Varying a nanobody against a DUF1801 domain-containing protein

Our target was a DUF1801 domain-containing protein from an Acidimicrobiia bacterium.

Target sequence: MTNNELIAELFDEHDPHVAGLARQVRNLMRDILPGCEERVYRGWHGIGYVHPDLGYLGGIFPRSDVVKLGFEHGEKLHDLHGRLERPGTRVAYMNFYSASDIDQDLIESFLAQLGAI

Starting nanobody, numbered sequentially along the chain: QVQLQESGGGLVQAGGSLRLSCAASGRRIVFPNMGWYRQAPGKERELVATINLDGNTNYADSVRGRFTIARDNAKNTVYLQMNSLNPEDTAVYYCNAQYYNIRIGKVVNYWGQGTQVTVSS

Predicted complex (target, then binder):
């Protein structure tokens, strides 16, 4: 089974709305991070992005009614537009409930900040 | 496309002060590093001051103690307060913003069009 097939199975375990959102976010992440490896993380029920120079940057975690995009070193990110859920530790999340929540500029901004750490 | 727009330049007498502003627009991204450079007639462009997201600053020796860089992250704007100006500060001042473009794995520089500062003796 290919990595793409494993990811499709993971996303399709969710409501069609969530699966569709997860695919939209994945398409953006692949466009932004063309050199990164996509890994399936079964324990976290999501997929992650590993940059060849920067290491693990974060991942896509579909849930029951939301798609979460997690960023490593989330406590060090500057969230000028109030889009991060901050659990008080290492990982911060952008939450997507609909396609209109997907903001490419903000996603790229957080990833750029990770590159600068 | 990111656009940087400087303002606040002009003509001032020696000993006077000016405050430059530079606002970034076009994309909703946060720049880890912003700064000011200047170019006098017949000279190469030189660093004046930089500031990062944490507020850490760096100054050229020629302006240390007279110039202060600050940023307003909410407005995506960087400022240069220039005090005790002398004729040797006459130059075009350029705003600079840097960020790591993760798509290509390189630091990218954005530049404004420049604003003229002229200090008369």
């Amino acid at each position: 089974m290919t990595n793409n097939e494993l990811i499709a199975e993971l996303f399709d375990e969710h409501d069609p709305h969530v699966a569709g959102l997860a695919r939209q976010v994945r398409n953006l992440m692949r466009d932004i991070l063309p050199g990164c490896e996509e890994r399936v993380y079964r324990g976290w029920h999501g997929i992650g992005y590993v940059h060849p120079d920067l290491g693990y940057l974060g991942g896509i975690f579909p849930r029951s009614d939301v798609v979460k995009l997690g960023f490593e070193h989330g406590e060090k990110l500057h969230d000028l537009h109030g889009r991060l859920e901050r659990p008080g530790t290492r990982v911060a999340y952008m939450n997507f409930y609909s396609a209109s929540d997907i903001d490419q500029d903000l996603i790229e901004s957080f990833l750029a900040q990770l590159g600068a750490i | 496309q990111v656009q940087l727009q400087e303002s606040g330049g002009g003509l001032v007498q020696a000993g006077g002060s000016l405050r430059l502003s530079c606002a970034a627009s076009g994309r909703r991204i946060v720049f880890p590093n912003m700064g000011w450079y200047r170019q006098a007639p017949g000279k190469e462009r030189e660093l004046v001051a930089t500031i990062n997201l944490d507020g850490n600053t760096n100054y050229a020796d020629s302006v240390r103690g007279r110039f202060t860089i600050a940023r307003d992250n909410a407005k995506n704007t960087v400022y240069l307060q220039m005090n005790s100006l002398n004729p040797e500060d006459t130059a075009v001042y350029y705003c600079n913003a840097q960020y790591y473009n993760i798509r290509i794995g390189k630091v990218v520089n954005y530049w404004g069009q420049g604003t003229q500062v002229t200090v008369s003796s």

Every structure and binding outcome here came from prediction, and none was measured.

The first mutant combined P32L in the binder's CDR1 with I102L in CDR3. P32 had rested on the target's A116, and I102 against its L33, H51, L54 and L111. Versus the running best, then the starting design, this was probably a far weaker binder. No reliable complex emerged. Leucine branches differently from isoleucine and might have fitted that largely hydrophobic patch poorly, but either replacement could have been responsible.

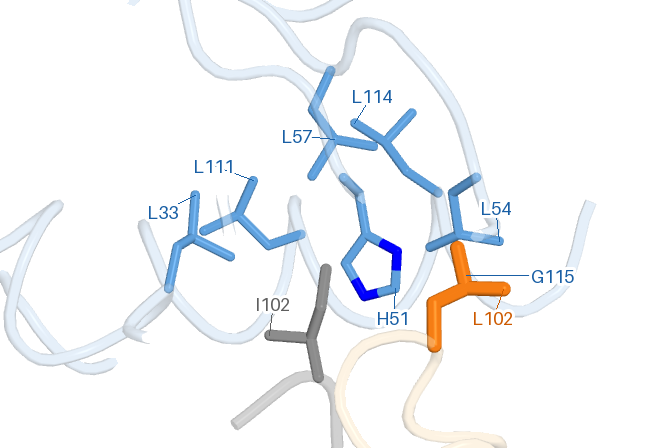
I102L overlaid on the earlier pose near the target's L33, H51, L54 and L111, with the old side chain gray, the new one orange and target residues blue. Here and below, any dashes link polar atoms that lie close in one sampled model; the description keeps to bonds found in a majority of the models.

Next came R28Y in CDR1. The arginine had formed a salt bridge with the target's D103, packed on L106 and made a backbone hydrogen bond to D105. Following this replacement, the binder was predicted to bind more strongly, and it became the running best. The tyrosine lay against the target's H81, D103, D105 and L106, hydrogen-bonded to D103 and made a backbone hydrogen bond to S109. The binder's R27 lost its salt bridges, while V30, I102 and R103 gained packing. A broad ring apparently suited this site better than a flexible, charged chain.

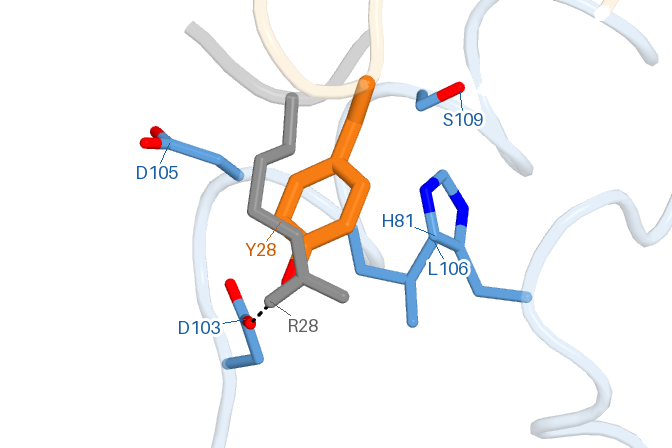
R28Y beside the target's H81, D103, D105, L106 and S109.

Then Y28D was paired with Y99L in CDR3, replacing that new ring and a tyrosine that sat on the target's A112. For this mutant, the modelled interface bound far worse. Its placement was uncertain, but aspartate would have brought a negative charge toward the target's D103 and D105, a plausible penalty on top of losing both rings.

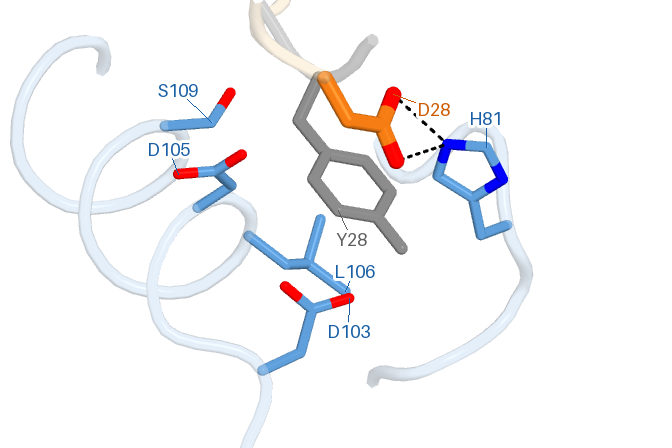
Y28D with the target's H81, D103, D105 and L106.

Y28L with Y99V changed the same tyrosines, one by the target's H81 and L106, the other on its A112. Against the running best, this was probably a much weaker binder. With no dependable structure, we could only infer that hydrophobic character alone did not make up for flat aromatic surfaces.

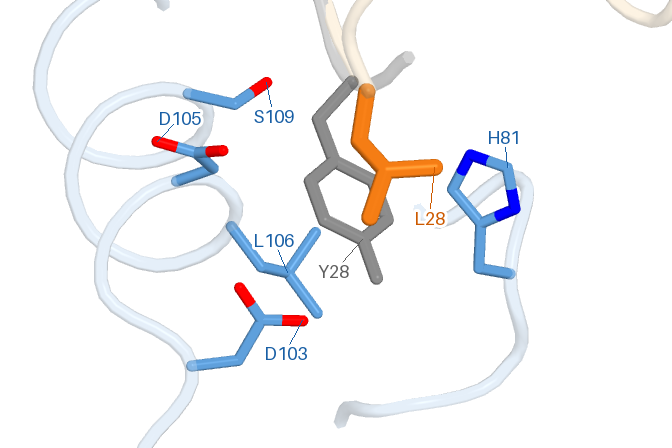
Y28L with the target's H81, D103, D105 and L106.

R27H changed a CDR1 arginine that now only grazed the target's D103. After this replacement, predicted binding was much weaker. The histidine packed on the target's D105, and the binder's I102 lost touch with A112. Those small shifts hardly explained the drop. Perhaps arginine's charge mattered near the acidic surface even without a steady salt bridge.

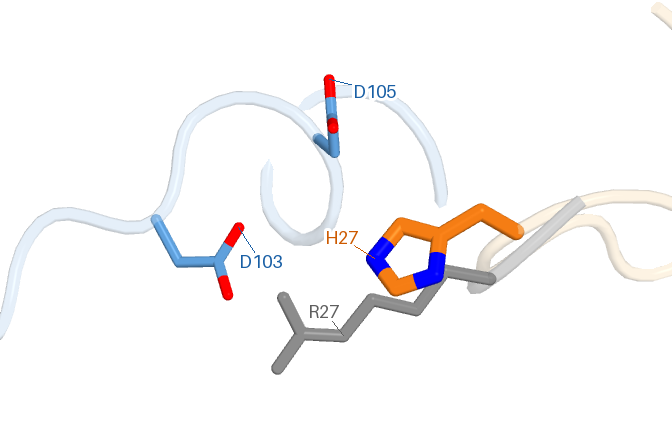
R27H near the target's D103 and D105.

The next mutant carried D54I in CDR2 and I102T. The binder's D54 had brushed the target's H78, while I102 packed on its L33, L111 and A112. The computed interface bound far worse, and the binder had no convincing position. Threonine is smaller and more polar than isoleucine, a likely mismatch for those hydrophobic partners, although D54I could also have contributed.

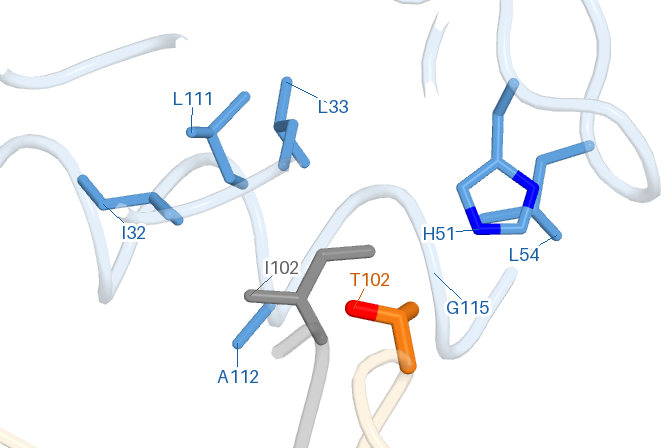
I102T overlaid on the earlier pose, among the target's L33, L111 and A112.

V30I in CDR1 came with Y100W in CDR3. V30 had touched the target's Q113, and Y100 had covered its G115 and A116. Relative to the running best, this was probably a far weaker binder. The model settled on no clear arrangement. Both replacements added bulk against a target helix, so crowding was one possible cause.

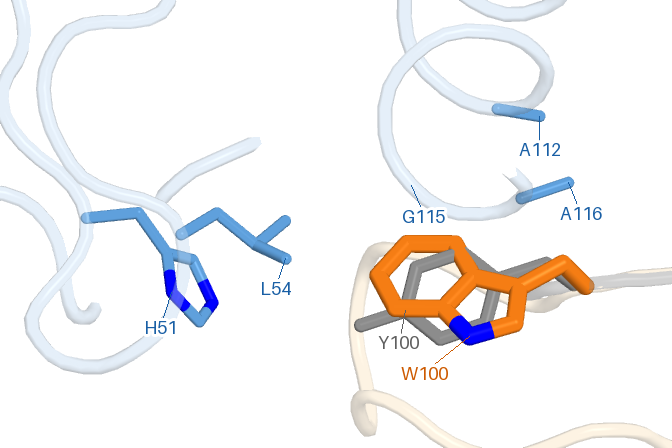
Y100W near the target's L54, A112, G115 and A116.

R27M and R103A each replaced an arginine. R27 had little contact with the target's D103, whereas R103, in CDR3, formed salt bridges with its D31 and E108 and packed on I32 and E108. Following these replacements, the binder was expected to bind far more weakly. No trustworthy complex resulted. Alanine could supply neither R103's charge nor its reach, but R27M removed a charge too, so the blame could not be divided.

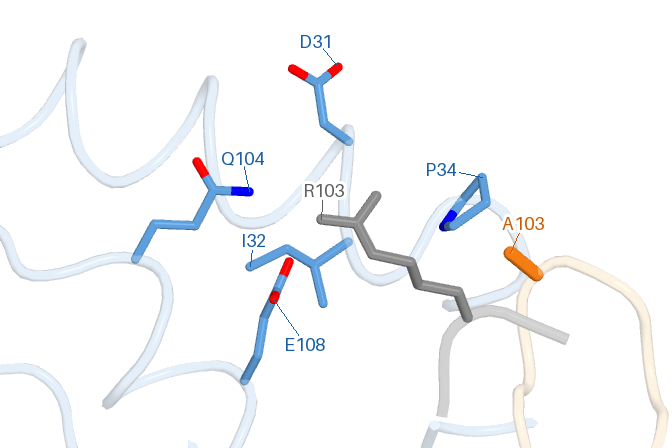
R103A with the target's D31, I32 and E108.

Then P32L was combined with G105A in CDR3. The proline sat on the target's A116, and the glycine had no consistent partner. For this mutant, the interface was predicted to bind better, so both replacements entered the running best. L32 still packed on the target's A116, and A105 just reached its H51. Leucine may have covered A116 more fully, or alanine may have steadied the loop; neither was tested alone. This also cast suspicion on I102L in the first mutant, though the background had changed.

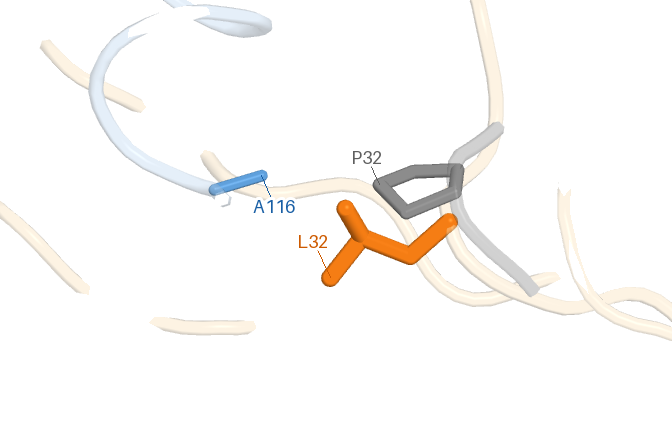
P32L beside the target's A116.

R27H returned alongside L53S in CDR2. R27 by now skimmed the target's H81, and L53 packed on its H78. Versus the new running best, this was probably a much weaker binder. Its position could not be established. Serine would have offered H78 less surface, but R27H had already fared badly alone and might have sufficed.

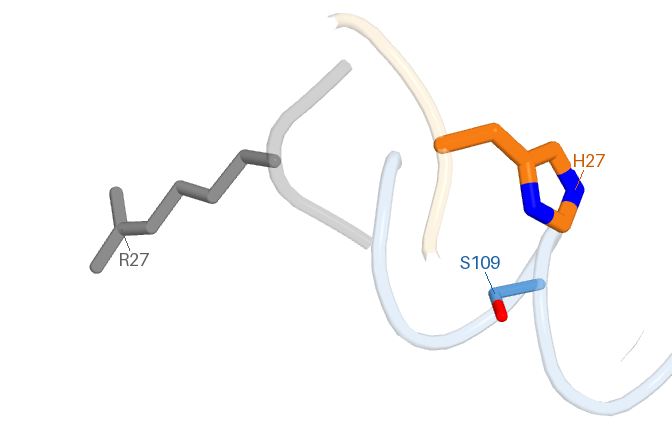
R27H overlaid on the earlier pose, near the target's S109.

Y99T replaced only the tyrosine lying on the target's A112. With this change, the binder was predicted to bind more weakly. The threonine made no lasting contact with the target, presumably because it was too short to reach the helix.

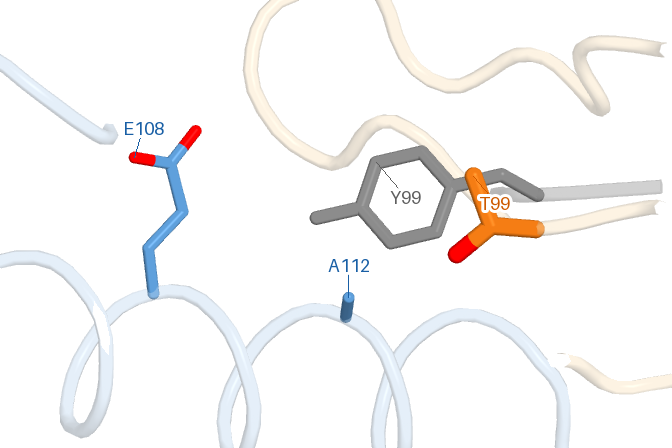
Y99T with the target's E108 and A112.

Y28N and L32M both fell in CDR1, replacing the ring against the target's H81, D103, D105 and L106 and the leucine on its A116. The predicted interface bound far worse, with no well-defined complex. Asparagine could still offer hydrogen bonds, but much less packing surface, which may have been the problem. Methionine's share remained unknown.

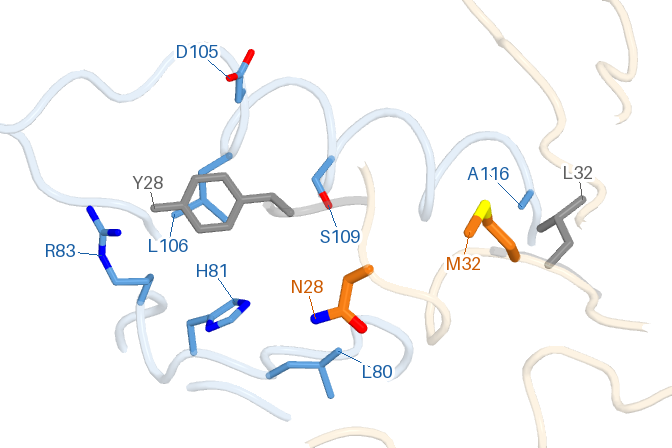
Y28N and L32M overlaid on the earlier pose, with the target's H81, D105, L106 and A116.

R27W was then paired with L32M. The arginine had only glanced off the target's H81, while the leucine met its A116. Compared with the running best, this was probably a far weaker binder. There were no reliable contacts to read. Losing the charge at binder position 27 was again a candidate, as was swapping leucine for the more flexible methionine.

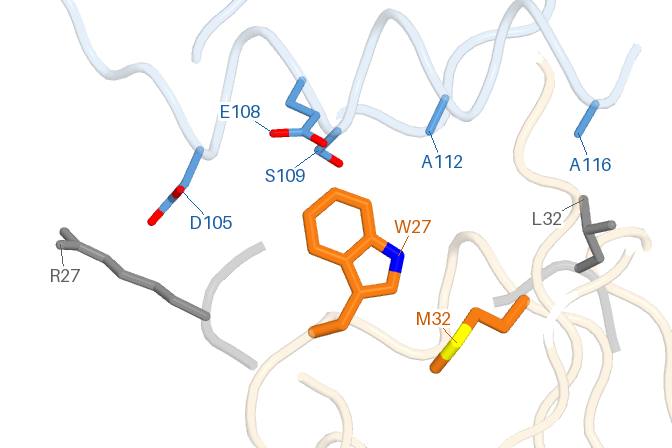
R27W and L32M overlaid on the earlier pose, with the target's D105, E108, S109 and A116.

R27L with Y100W changed that same lightly engaged arginine and the tyrosine spread over the target's A112, G115 and A116. Following these replacements, modelled binding was much weaker, and the pose was unresolved. Tryptophan may have been too large for the site, but once again it had not been tested alone.

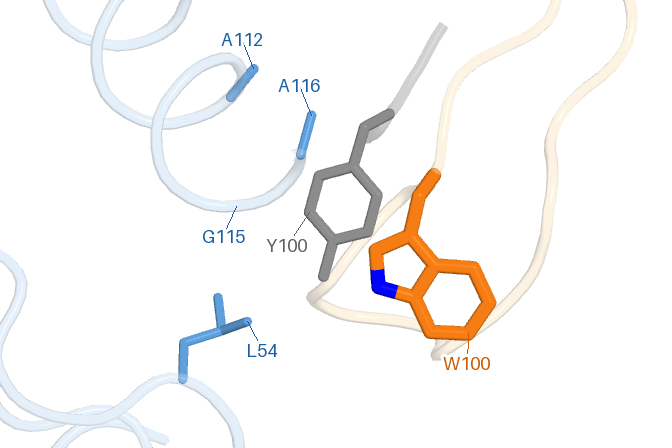
Y100W overlaid on the earlier pose, near the target's L54, A112, G115 and A116.

Y28R restored the starting residue in place of the ring that touched the target's H81, D103, D105 and L106. For this mutant, the computed interface bound far worse. No credible placement was found. This single replacement supported the idea that the site favored a ring over a positive charge, despite the nearby aspartates.

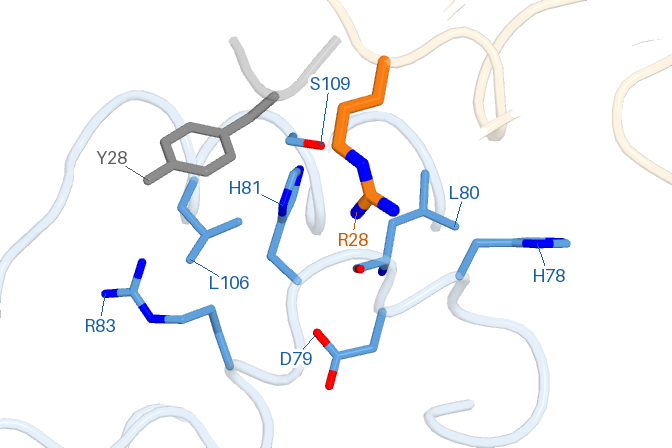
Y28R overlaid on the earlier pose, near the target's L80, H81, L106 and S109.

I102W and R103Y put aromatics side by side in CDR3. I102 had nestled against the target's L33, L111 and A112, and R103 had bridged its D31 and E108. Against the running best, this was probably a much weaker binder. The complex was too uncertain to interpret, but tryptophan could have overfilled the hydrophobic patch, and tyrosine could not form the salt bridges.

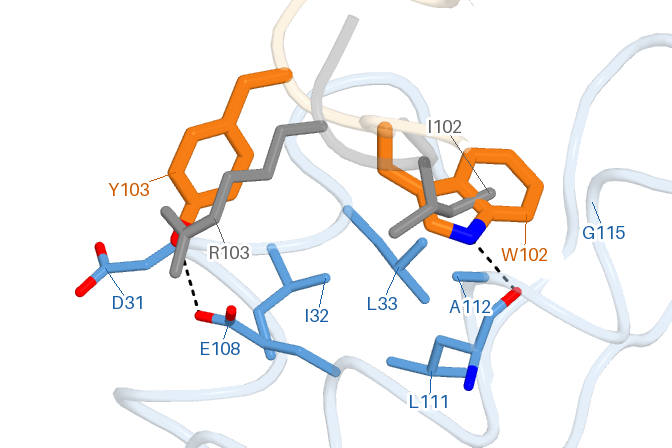
I102W and R103Y with the target's D31, L33, E108, L111 and A112.

Y28F and Y100F each removed a hydroxyl. Y28 had hydrogen-bonded to the target's D103 while packing around H81 and L106, and Y100 had covered its A112, G115 and A116. Following these replacements, the binder was predicted to bind more strongly, and both were kept. F28 retained the packing and the backbone bond to S109, so the lost hydrogen bond to D103 seemed dispensable. F100 additionally met the target's L54, a natural partner for a less polar ring, and the binder's R27 gained salt bridges with D103 and D105. We could not credit either replacement separately.

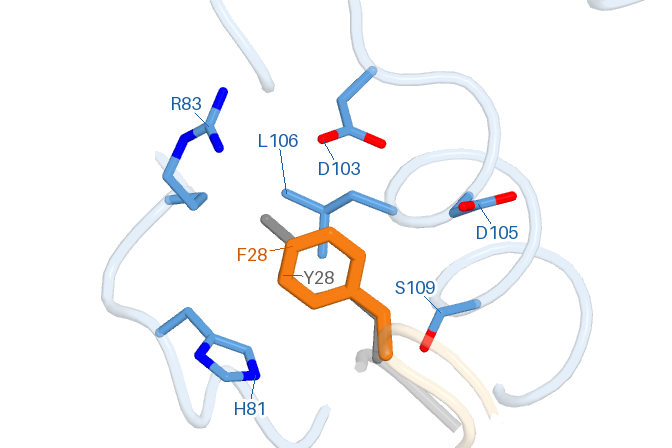
Y28F with the target's H81, D103, D105, L106 and S109.

That was the best design overall. It differed from the start by R28F, P32L, Y100F and G105A, and was predicted to bind far better, with a confidently modelled interface.

Final sequence: QVQLQESGGGLVQAGGSLRLSCAASGRFIVFLNMGWYRQAPGKERELVATINLDGNTNYADSVRGRFTIARDNAKNTVYLQMNSLNPEDTAVYYCNAQYFNIRIAKVVNYWGQGTQVTVSS

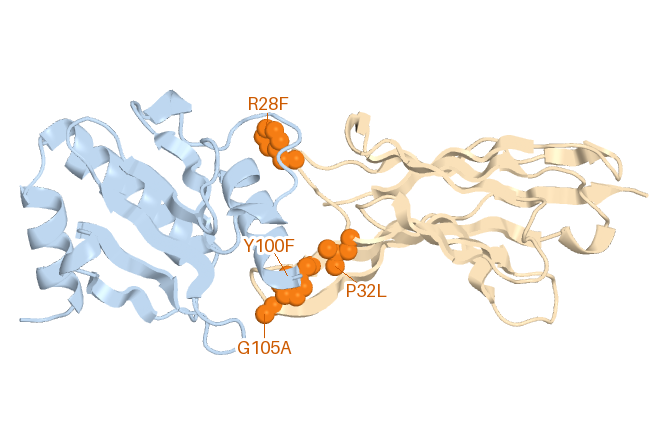
The final complex, with the target pale blue, the binder pale orange and the side chains that differ from the start as orange spheres.

So what did this target want? The predictions favored aromatic rings flanked by positive charges. The clearest evidence was for a ring at binder position 28, against the target's H81, D103, D105 and L106, for arginine at 27 near those aspartates, and for tyrosine at 99 reaching the target's A112.

With less certainty, because the replacements came in pairs, they favored phenylalanine at binder position 100 over the target's L54, G115 and A116, isoleucine at 102 against its L33, L111 and A112, and arginine at 103 between its D31 and E108. Leucine at binder position 32, on the target's A116, did well together with alanine at 105. The binder's V30 on the target's Q113, L53 and D54 by H78, and framework N73 on L80 completed the interface, though their individual importance was untested.

The predictions argued against non-aromatic residues at binder positions 28 and 99, and against giving up the arginines at 27 and 103. More tentatively, they discouraged tryptophan at 100, methionine at 32, and any of leucine, threonine or tryptophan at 102.